The surface of the target that the binder covers is strongly basic. It combines a loop near the start of the chain, rich in lysine and arginine and carrying one exposed phenylalanine, with a helix that offers small hydroxyl side chains at one end and more positive charge further along. The target is the transposase InsN from Gammaproteobacteria, possibly a single domain of it, and the binder is a 92-residue helical miniprotein. Structures and outcomes alike are computational predictions, the outcomes resting on how a model scores the interface; nothing was measured.

Target sequence: MKKRNFSAEFKRESAQLVVDQNYTVADAAKAMDAGLSTMTRWVKQLRDARQGKTPKASPMTLEQIEIRELRKKLQRIEIDNEILKNCP

Starting binder sequence: PSLRELGRRGLEAFRRIRNSRSPREAFREFLRELLRENGLEDLPELGIEVLDAIVAELVRHEHEFGEEYEPAFDEIFDVIDEVLERLRRRLQ

In silico complex, binder last:
Amino acid sequence: MKKRNFSAEFKRESAQLVVDQNYTVADAAKAMDAGLSTMTRWVKQLRDARQGKTPKASPMTLEQIEIRELRKKLQRIEIDNEILKNCP
Amino acid sequence: PSLRELGRRGLEAFRRIRNSRSPREAFREFLRELLRENGLEDLPELGIEVLDAIVAELVRHEHEFGEEYEPAFDEIFDVIDEVLERLRRRLQ
Repeated sequence: MKKRNFSAEFKRESAQLVVDQNYTVADAAKAMDAGLSTMTRWVKQLRDARQGKTPKASPMTLEQIEIRELRKKLQRIEIDNEILKNCP
Repeated sequence: PSLRELGRRGLEAFRRIRNSRSPREAFREFLRELLRENGLEDLPELGIEVLDAIVAELVRHEHEFGEEYEPAFDEIFDVIDEVLERLRRRLQ
């Protein structure tokens, strides 16, 4: 009953927020009401589908580093946003 | 056991439970026992690292499974996210 089945289209559209529209994984997960690790999986699925001809030797660690850097920026923005939202 | 070995155990657990009646509940039990057996119930930072290692291993090998297993993957990633959220709350 509480089982959630996601269509392939929903997964693809959710991952497109990250790949195509510069959402962080955390922001996309929140927007689509999906978990963080779930969104990470869907983003990889989309990138693999689009990059089937891309060399695999090195770029995966760079992608992980970029995700990590984007998370750091998100945290800084969230802190700044909380400061700006001093009013209730 | 190393984080890599624990991640691999997560993959092996999925291989055992993917056809079960409730992959969600089976994987929840697996994670609970894994954290308990490795003394991680009181160490949420390390528990998060273990779950991240499990996620990495599952994602690395998901191409080995057919599309019929996508619902099982959805279920166990729901569980992983539930446990991660719980561990994150304990760090506050």

In the starting model, two binder helices made the main contacts. On helix 3, Val55 packed against target Ser37, Val59 against target Arg41 and Lys44, and Glu62 formed a salt bridge with Arg41 and a hydrogen bond to Gln45. On helix 4, Glu70 and Asp74 both formed salt bridges with target Lys11 and Arg41, and Glu75 formed one with Lys3. Phe73 lay against Arg41, while Phe77 covered Ser37, Thr38 and Arg41. Asp81 packed on Gly35 and Ser37 and hydrogen-bonded around the start of the target helix, to the backbone of Leu36, Ser37 and Thr38 and to the side chains of Ser37 and Thr38.

The first mutant carried D78Q, on helix 4, and is predicted to bind more tightly than the starting design. Asp78 had come only marginally close to target Arg4 and Thr38. Gln78 hydrogen-bonded through its side chain to the backbone of Arg4 and packed on Arg4 and Phe6. The binder also shifted, bringing binder Arg24 against target Lys3 and binder Glu82 against target Met1. The longer, uncharged side chain probably suited this spot better, although the shift may have contributed. This mutant became the parent.

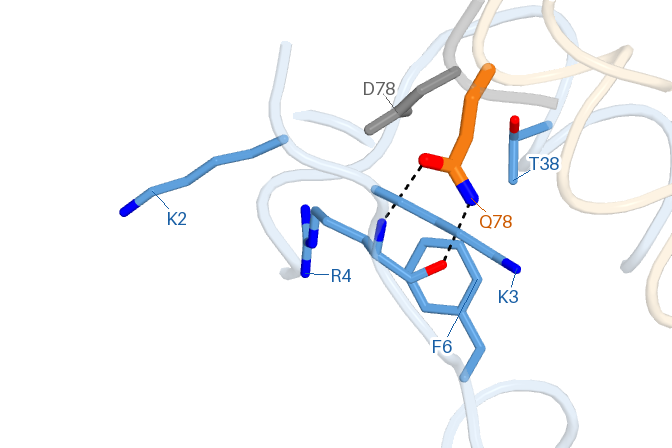
D78Q on the binder, with the old side chain in gray, the new one in orange and target residues Lys2, Lys3, Arg4, Phe6 and Thr38 in blue. Dashes in these pictures mark polar contacts in a single prediction; the text follows the consensus of the predictions, so the two can differ.

F73E, also on helix 4, is predicted to weaken binding greatly. In the starting model, the ring of Phe73 had packed on target Arg41. The mutant gave no pose that could be trusted, so no replacement contacts can be described. A negative charge near an arginine might have been expected to help, so the loss of the large aromatic surface is the likelier reason. The parent was unchanged.

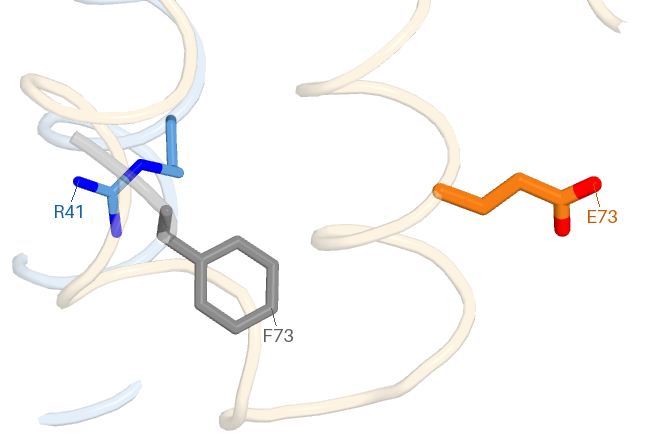
F73E, with the mutant laid onto the earlier design's pose, beside target Arg41.

The next mutant combined two edits, E62T on helix 3 and D81Y on helix 4, and its predicted affinity decreased greatly. Glu62 had supplied the salt bridge to target Arg41 and the hydrogen bond to Gln45; Asp81 had supplied the hydrogen bonds around target residues 36 to 38. Again the model settled on no reliable arrangement. Both edits removed a negative charge from a position rich in polar contacts, which may underlie the loss, but the pair does not show which edit mattered more. The parent stayed in place.

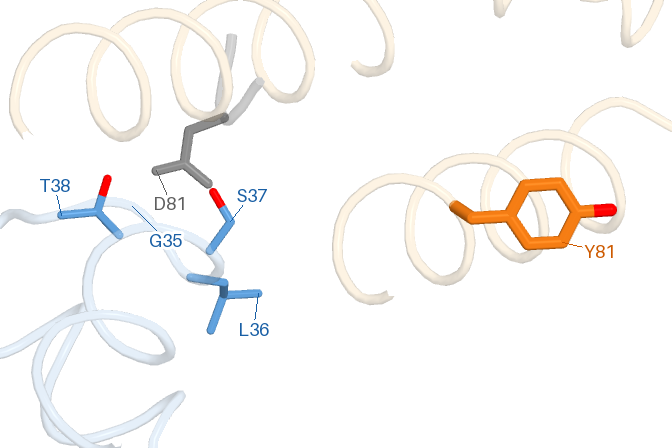
D81Y, with the mutant laid onto the earlier design's pose, near target Gly35, Leu36, Ser37 and Thr38.

With V59L, on helix 3, the mutant is predicted to bind more tightly. Val59 had packed on target Arg41 and Lys44. Leu59 kept both contacts, and its backbone gained a hydrogen bond to Lys44. The slightly larger apolar side chain probably filled the same site a little more fully. V59L joined D78Q in the parent.

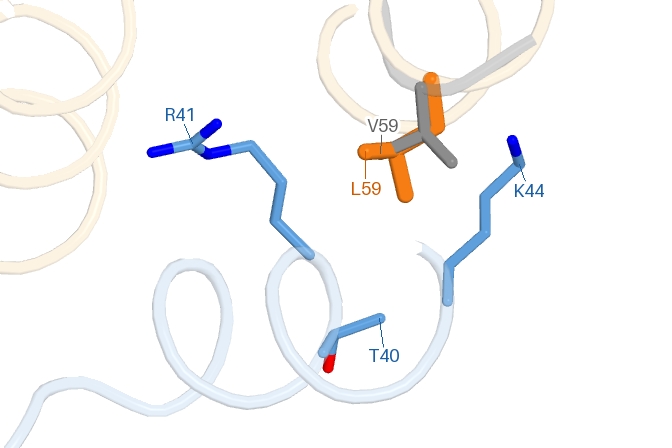
V59L, with the old binder laid onto the new pose, near target Thr40, Arg41 and Lys44.

D52N, near the start of helix 3, left predicted affinity essentially unchanged. Neither Asp52 nor Asn52 had a lasting contact with the target, so the loss of one negative charge here had little to act on. The edit was not carried forward.

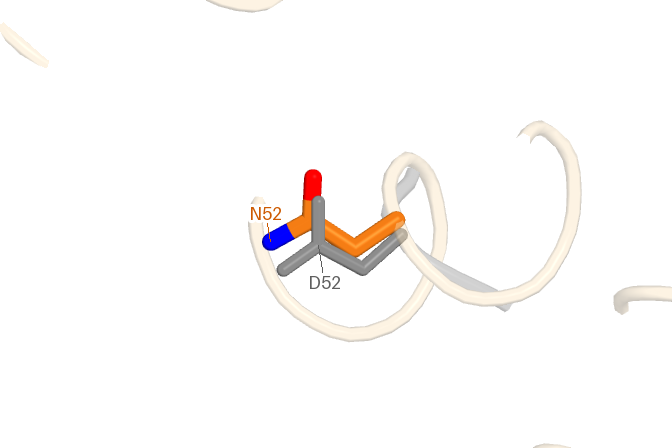
D52N, with the old binder laid onto the new pose and no target residue close enough to be drawn.

F65L, in the loop between helices 3 and 4, is predicted to bind more weakly. Phe65 had grazed target Lys56 and Ala57; Leu65 had no steady contact, and the whole binder shifted. The smaller, non-aromatic side chain may have reached less far, but so slight an original contact hardly accounts for the result by itself. Phe65 was retained.

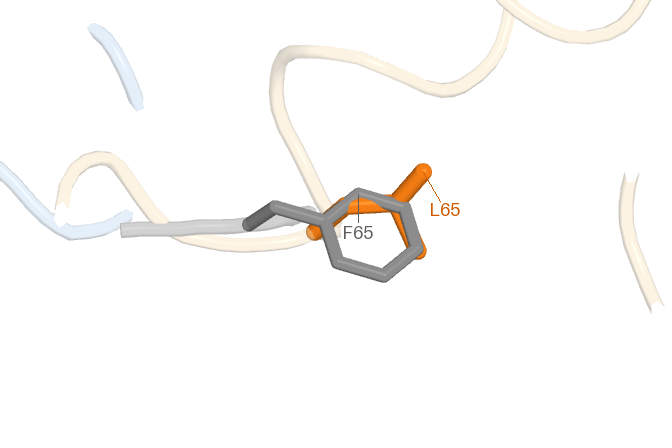
F65L, with the old binder laid onto the new pose and no target residue close enough to be drawn.

E62R on helix 3 and I80A on helix 4 were tried together, and the pair is predicted to weaken binding greatly. In the parent, Glu62 packed on target Arg41, formed salt bridges with Arg41 and Lys56, and hydrogen-bonded to Gln45. Ile80 made only slight contact with Ser37. No dependable pose emerged for the mutant. Arginine at position 62 would place positive charge among positive target residues, a plausible cause of trouble, though the contribution of I80A cannot be separated. Neither edit was kept.

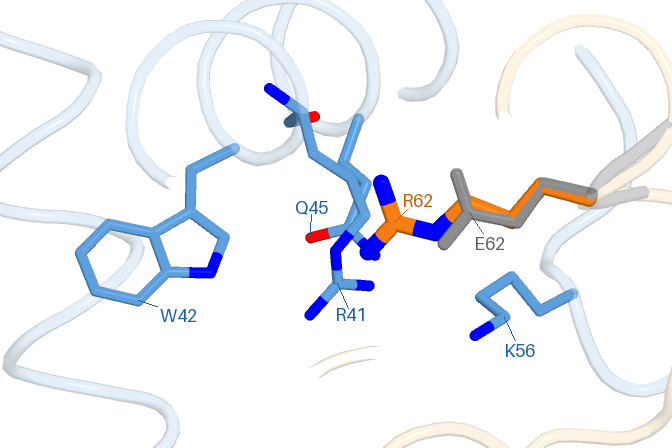
E62R, with the mutant laid onto the earlier design's pose, near target Arg41, Trp42, Gln45 and Lys56.

D74Q, on helix 4, caused a large drop in predicted affinity. Asp74 had formed salt bridges with target Lys11 and Arg41. Gln74 had only faint contact with Arg4, Phe6 and Arg41, the pose moved, and binder Gln78 no longer packed on Phe6. The two side chains differ little in polarity but greatly in charge, and a neutral amide cannot replace a salt bridge; that is the probable reason. Asp74 remained in the parent.

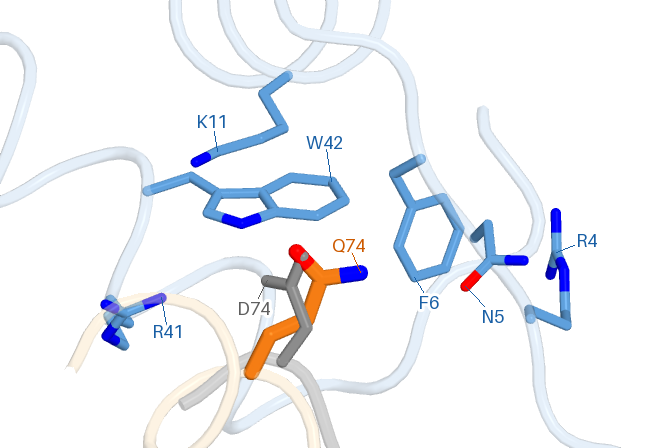
D74Q near target Arg4, Asn5, Phe6, Lys11, Arg41 and Trp42.

The mutant with H63Q on helix 3 and Y69Q on helix 4 is predicted to bind far more weakly. His63 had come marginally near target Lys56, and Tyr69 had no steady target contact. The model found no confident placement for the altered binder. Contacts in the parent do not explain so large an effect, nor do the paired edits reveal which was responsible. The parent was kept.

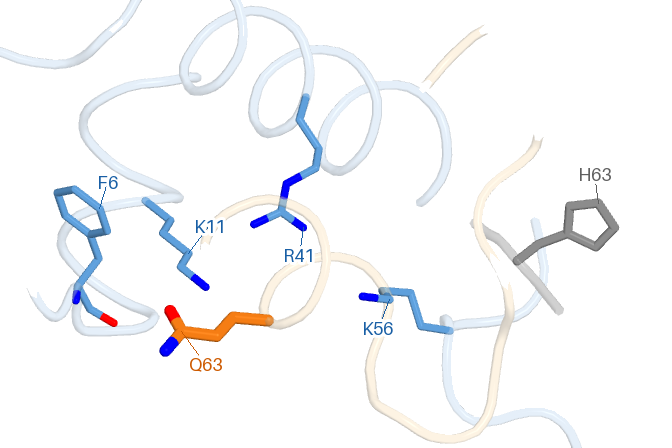
H63Q, with the mutant laid onto the earlier design's pose, near target Phe6, Lys11, Arg41 and Lys56.

E64L, on helix 3, is also predicted to weaken binding greatly, this time as a single edit. Glu64 had no steady contact with the target, and the mutant's pose was too uncertain to interpret. The change replaced a charged side chain with an apolar one, but the contacts do not say why that should matter so much. Glu64 was left as it was.

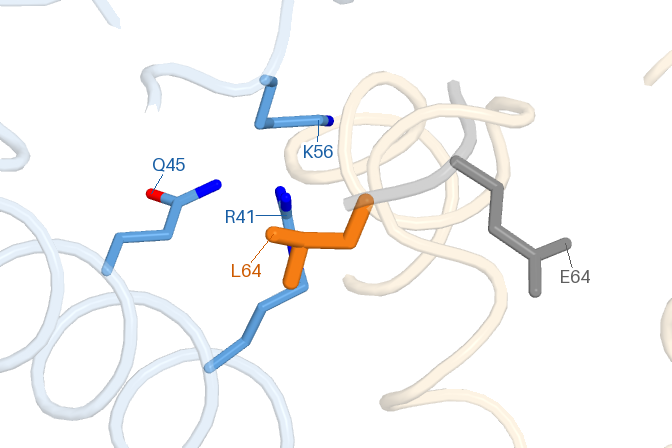
E64L, with the mutant laid onto the earlier design's pose, near target Arg41, Gln45 and Lys56.

F77T, on helix 4, brought another large decrease in predicted affinity. Phe77 had packed on target Ser37, Thr38 and Arg41, with its backbone hydrogen-bonded to Ser37. Thr77 still touched all three residues and gained a hydrogen bond to Thr38, but the binder shifted. The new polar contact evidently did not compensate in the model, perhaps because threonine offers much less surface than phenylalanine. The parent kept its aromatic residue.

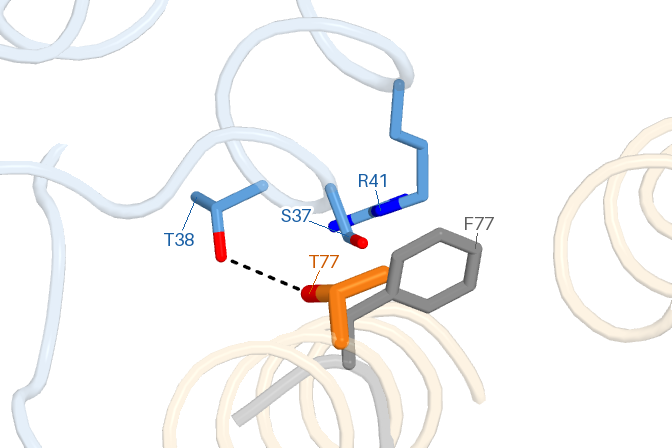
F77T, with the old binder laid onto the new pose, near target Ser37, Thr38 and Arg41.

D74Q was then combined with G66A, a loop edit, and the mutant is predicted to bind far more weakly than the parent. Gly66 had just reached target Lys56; Ala66 was marginally near Lys56 and the target's Arg68. This time Gln74 hydrogen-bonded to the backbone of Arg4 and packed on Phe6, while Gln78 again lost its packing on Phe6. Even with better contacts than glutamine had made here alone, the salt bridges to Lys11 and Arg41 were missing. That fits the earlier result for D74Q, although G66A may have added to the loss. Neither edit was adopted.

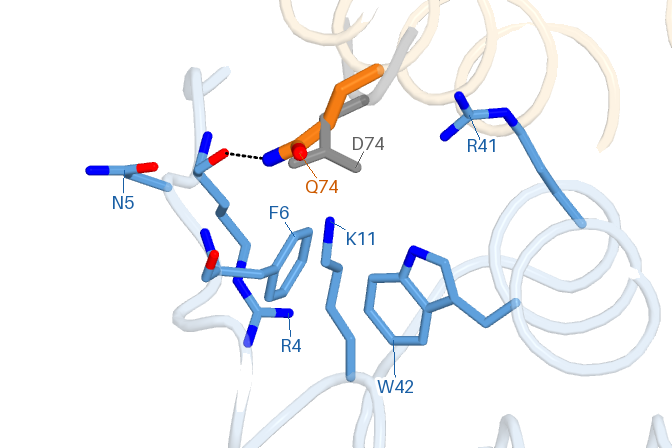
D74Q, from the mutant that also carried G66A, near target Arg4, Asn5, Phe6, Lys11, Arg41 and Trp42.

E67P and E75D, both on helix 4, were introduced together, and predicted affinity increased. Glu67 had been marginally near target Lys56, and Pro67 had no steady contact. Glu75 had packed on Lys3 and formed a salt bridge with it; the shorter Asp75 made no steady contact. The mutant therefore improved in the model despite losing a salt bridge, and the listed contacts do not explain why. The gain belongs to the pair, since neither edit was tested alone. Both entered the parent.

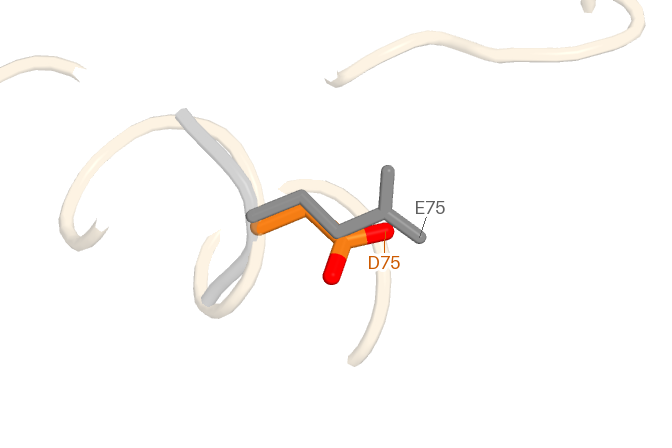
E75D, with the old binder laid onto the new pose and no target residue close enough to be drawn.

V55N, on helix 3, is predicted to weaken binding. Val55 had packed on target Ser37, whereas Asn55 made only slight contact with it, and binder Phe77 lost its packing on Thr38. A polar side chain probably suits this packed position less well than a compact apolar one. Val55 stayed.

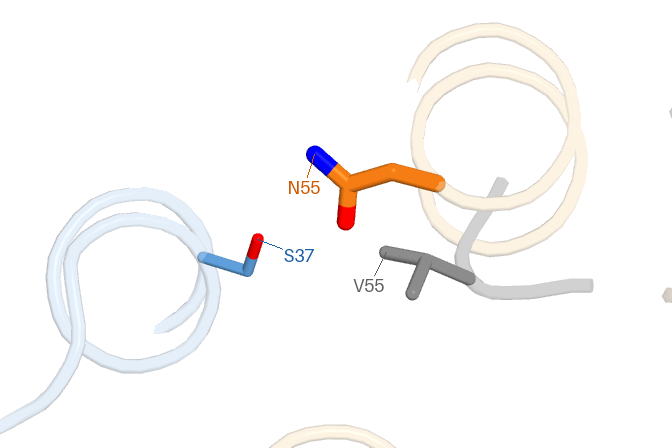
V55N near target Ser37.

R24Q, on helix 2, made no clear difference to predicted affinity. Arg24 had packed on target Lys3, and Gln24 did the same. Removing a positive charge beside a lysine might have been expected to help, but no benefit appeared. Leu59 lost its backbone hydrogen bond to Lys44, again without a clear change in the outcome. The parent was retained.

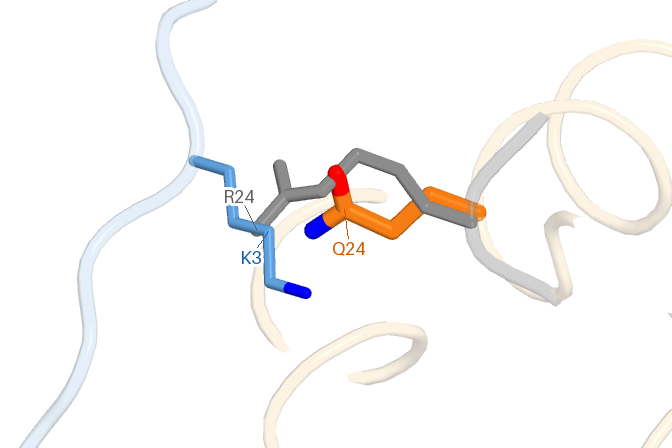
R24Q, with the old binder laid onto the new pose, near target Lys3.

For E25R, the neighboring edit on helix 2, predicted binding was likewise about the same. Neither Glu25 nor Arg25 held a steady contact with the target, so even a full reversal of charge had no evident partner. The edit was not carried forward.

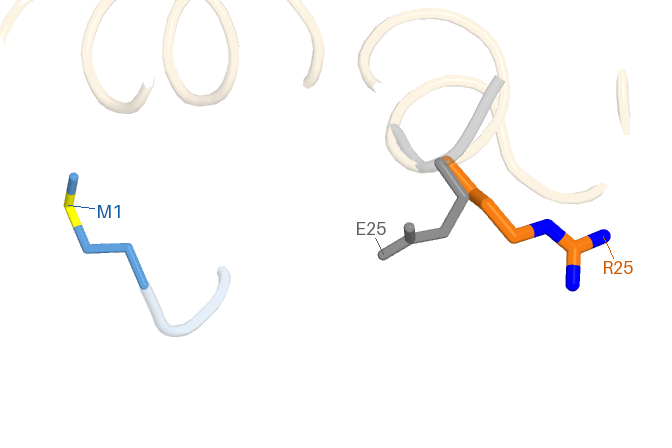
E25R near target Met1.

H61Y on helix 3 and D81W on helix 4 together are predicted to weaken binding greatly. Position 61 had no steady target contact before or after. Asp81 had packed on target Gly35 and Ser37 and hydrogen-bonded to the backbone and side chains of Ser37 and Thr38. In a different pose, Trp81 instead packed on Val25, Thr40 and Val43 and hydrogen-bonded to Thr40. The large aromatic residue could not reproduce the small acid's polar contacts, which may explain the loss, though H61Y was also present. The parent was left unchanged.

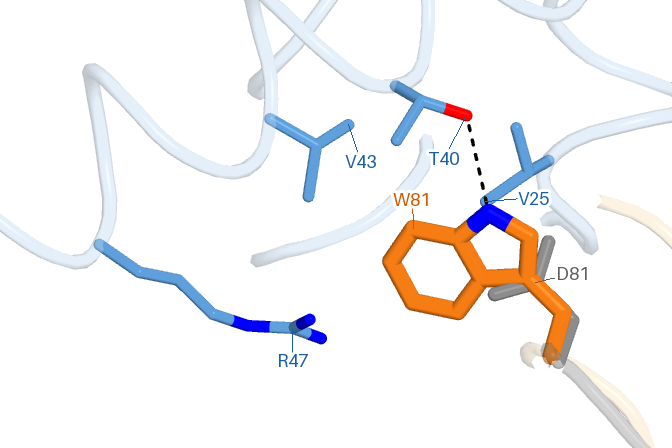
D81W, with the old binder laid onto the new pose, near target Val25, Thr40, Val43 and Arg47.

The best design overall was therefore the parent carrying D78Q, V59L, E67P and E75D, which is predicted to bind far more tightly than the starting binder.

Final binder sequence: PSLRELGRRGLEAFRRIRNSRSPREAFREFLRELLRENGLEDLPELGIEVLDAIVAELLRHEHEFGPEYEPAFDDIFQVIDEVLERLRRRLQ

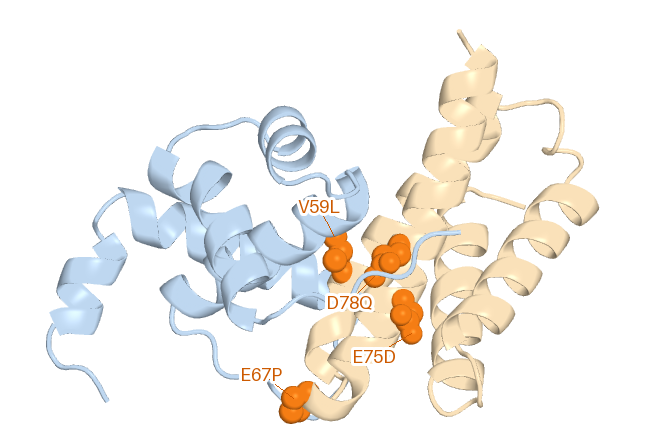
The whole final complex, with the target in pale blue, the binder in pale orange and the side chains that differ from the start shown as orange spheres.

Taken together, the predictions favor a binder that meets this basic surface with well-placed acids and a few apolar side chains. The clearest requirement for charge is at position 74, where aspartate reaches target Lys11 and Arg41 and glutamine did poorly both alone and beside G66A. Glu62, facing Arg41 and Gln45, and Asp81, facing Ser37 and Thr38, appear to need their acids too, but each was changed only alongside another edit. Glu70 shares Lys11 and Arg41 with Asp74 and was never varied. Not every salt bridge seems essential: the one to Lys3 disappeared in a mutant that improved.

Between the charged contacts, the predictions favor phenylalanine at position 77, a compact apolar residue at 55 and leucine over valine at 59. Phenylalanine also did far better than glutamate at 73, although its packing on Arg41 is not among the final design's main contacts. At 78, a neutral glutamine that reaches Arg4 and Phe6 is preferred to aspartate. What to avoid is exchanging the acid at 74 for an amide, replacing the aromatic residue at 77 with a small polar one, or placing a polar side chain at 55. Large aromatic residues at 81 and positive charge at 62 also look unpromising, with the doubt that paired edits leave. Finally, distance from the target did not guarantee freedom to change: positions 25 and 52 accepted their edits with little predicted effect, but Glu64 did not, for reasons the contacts leave open.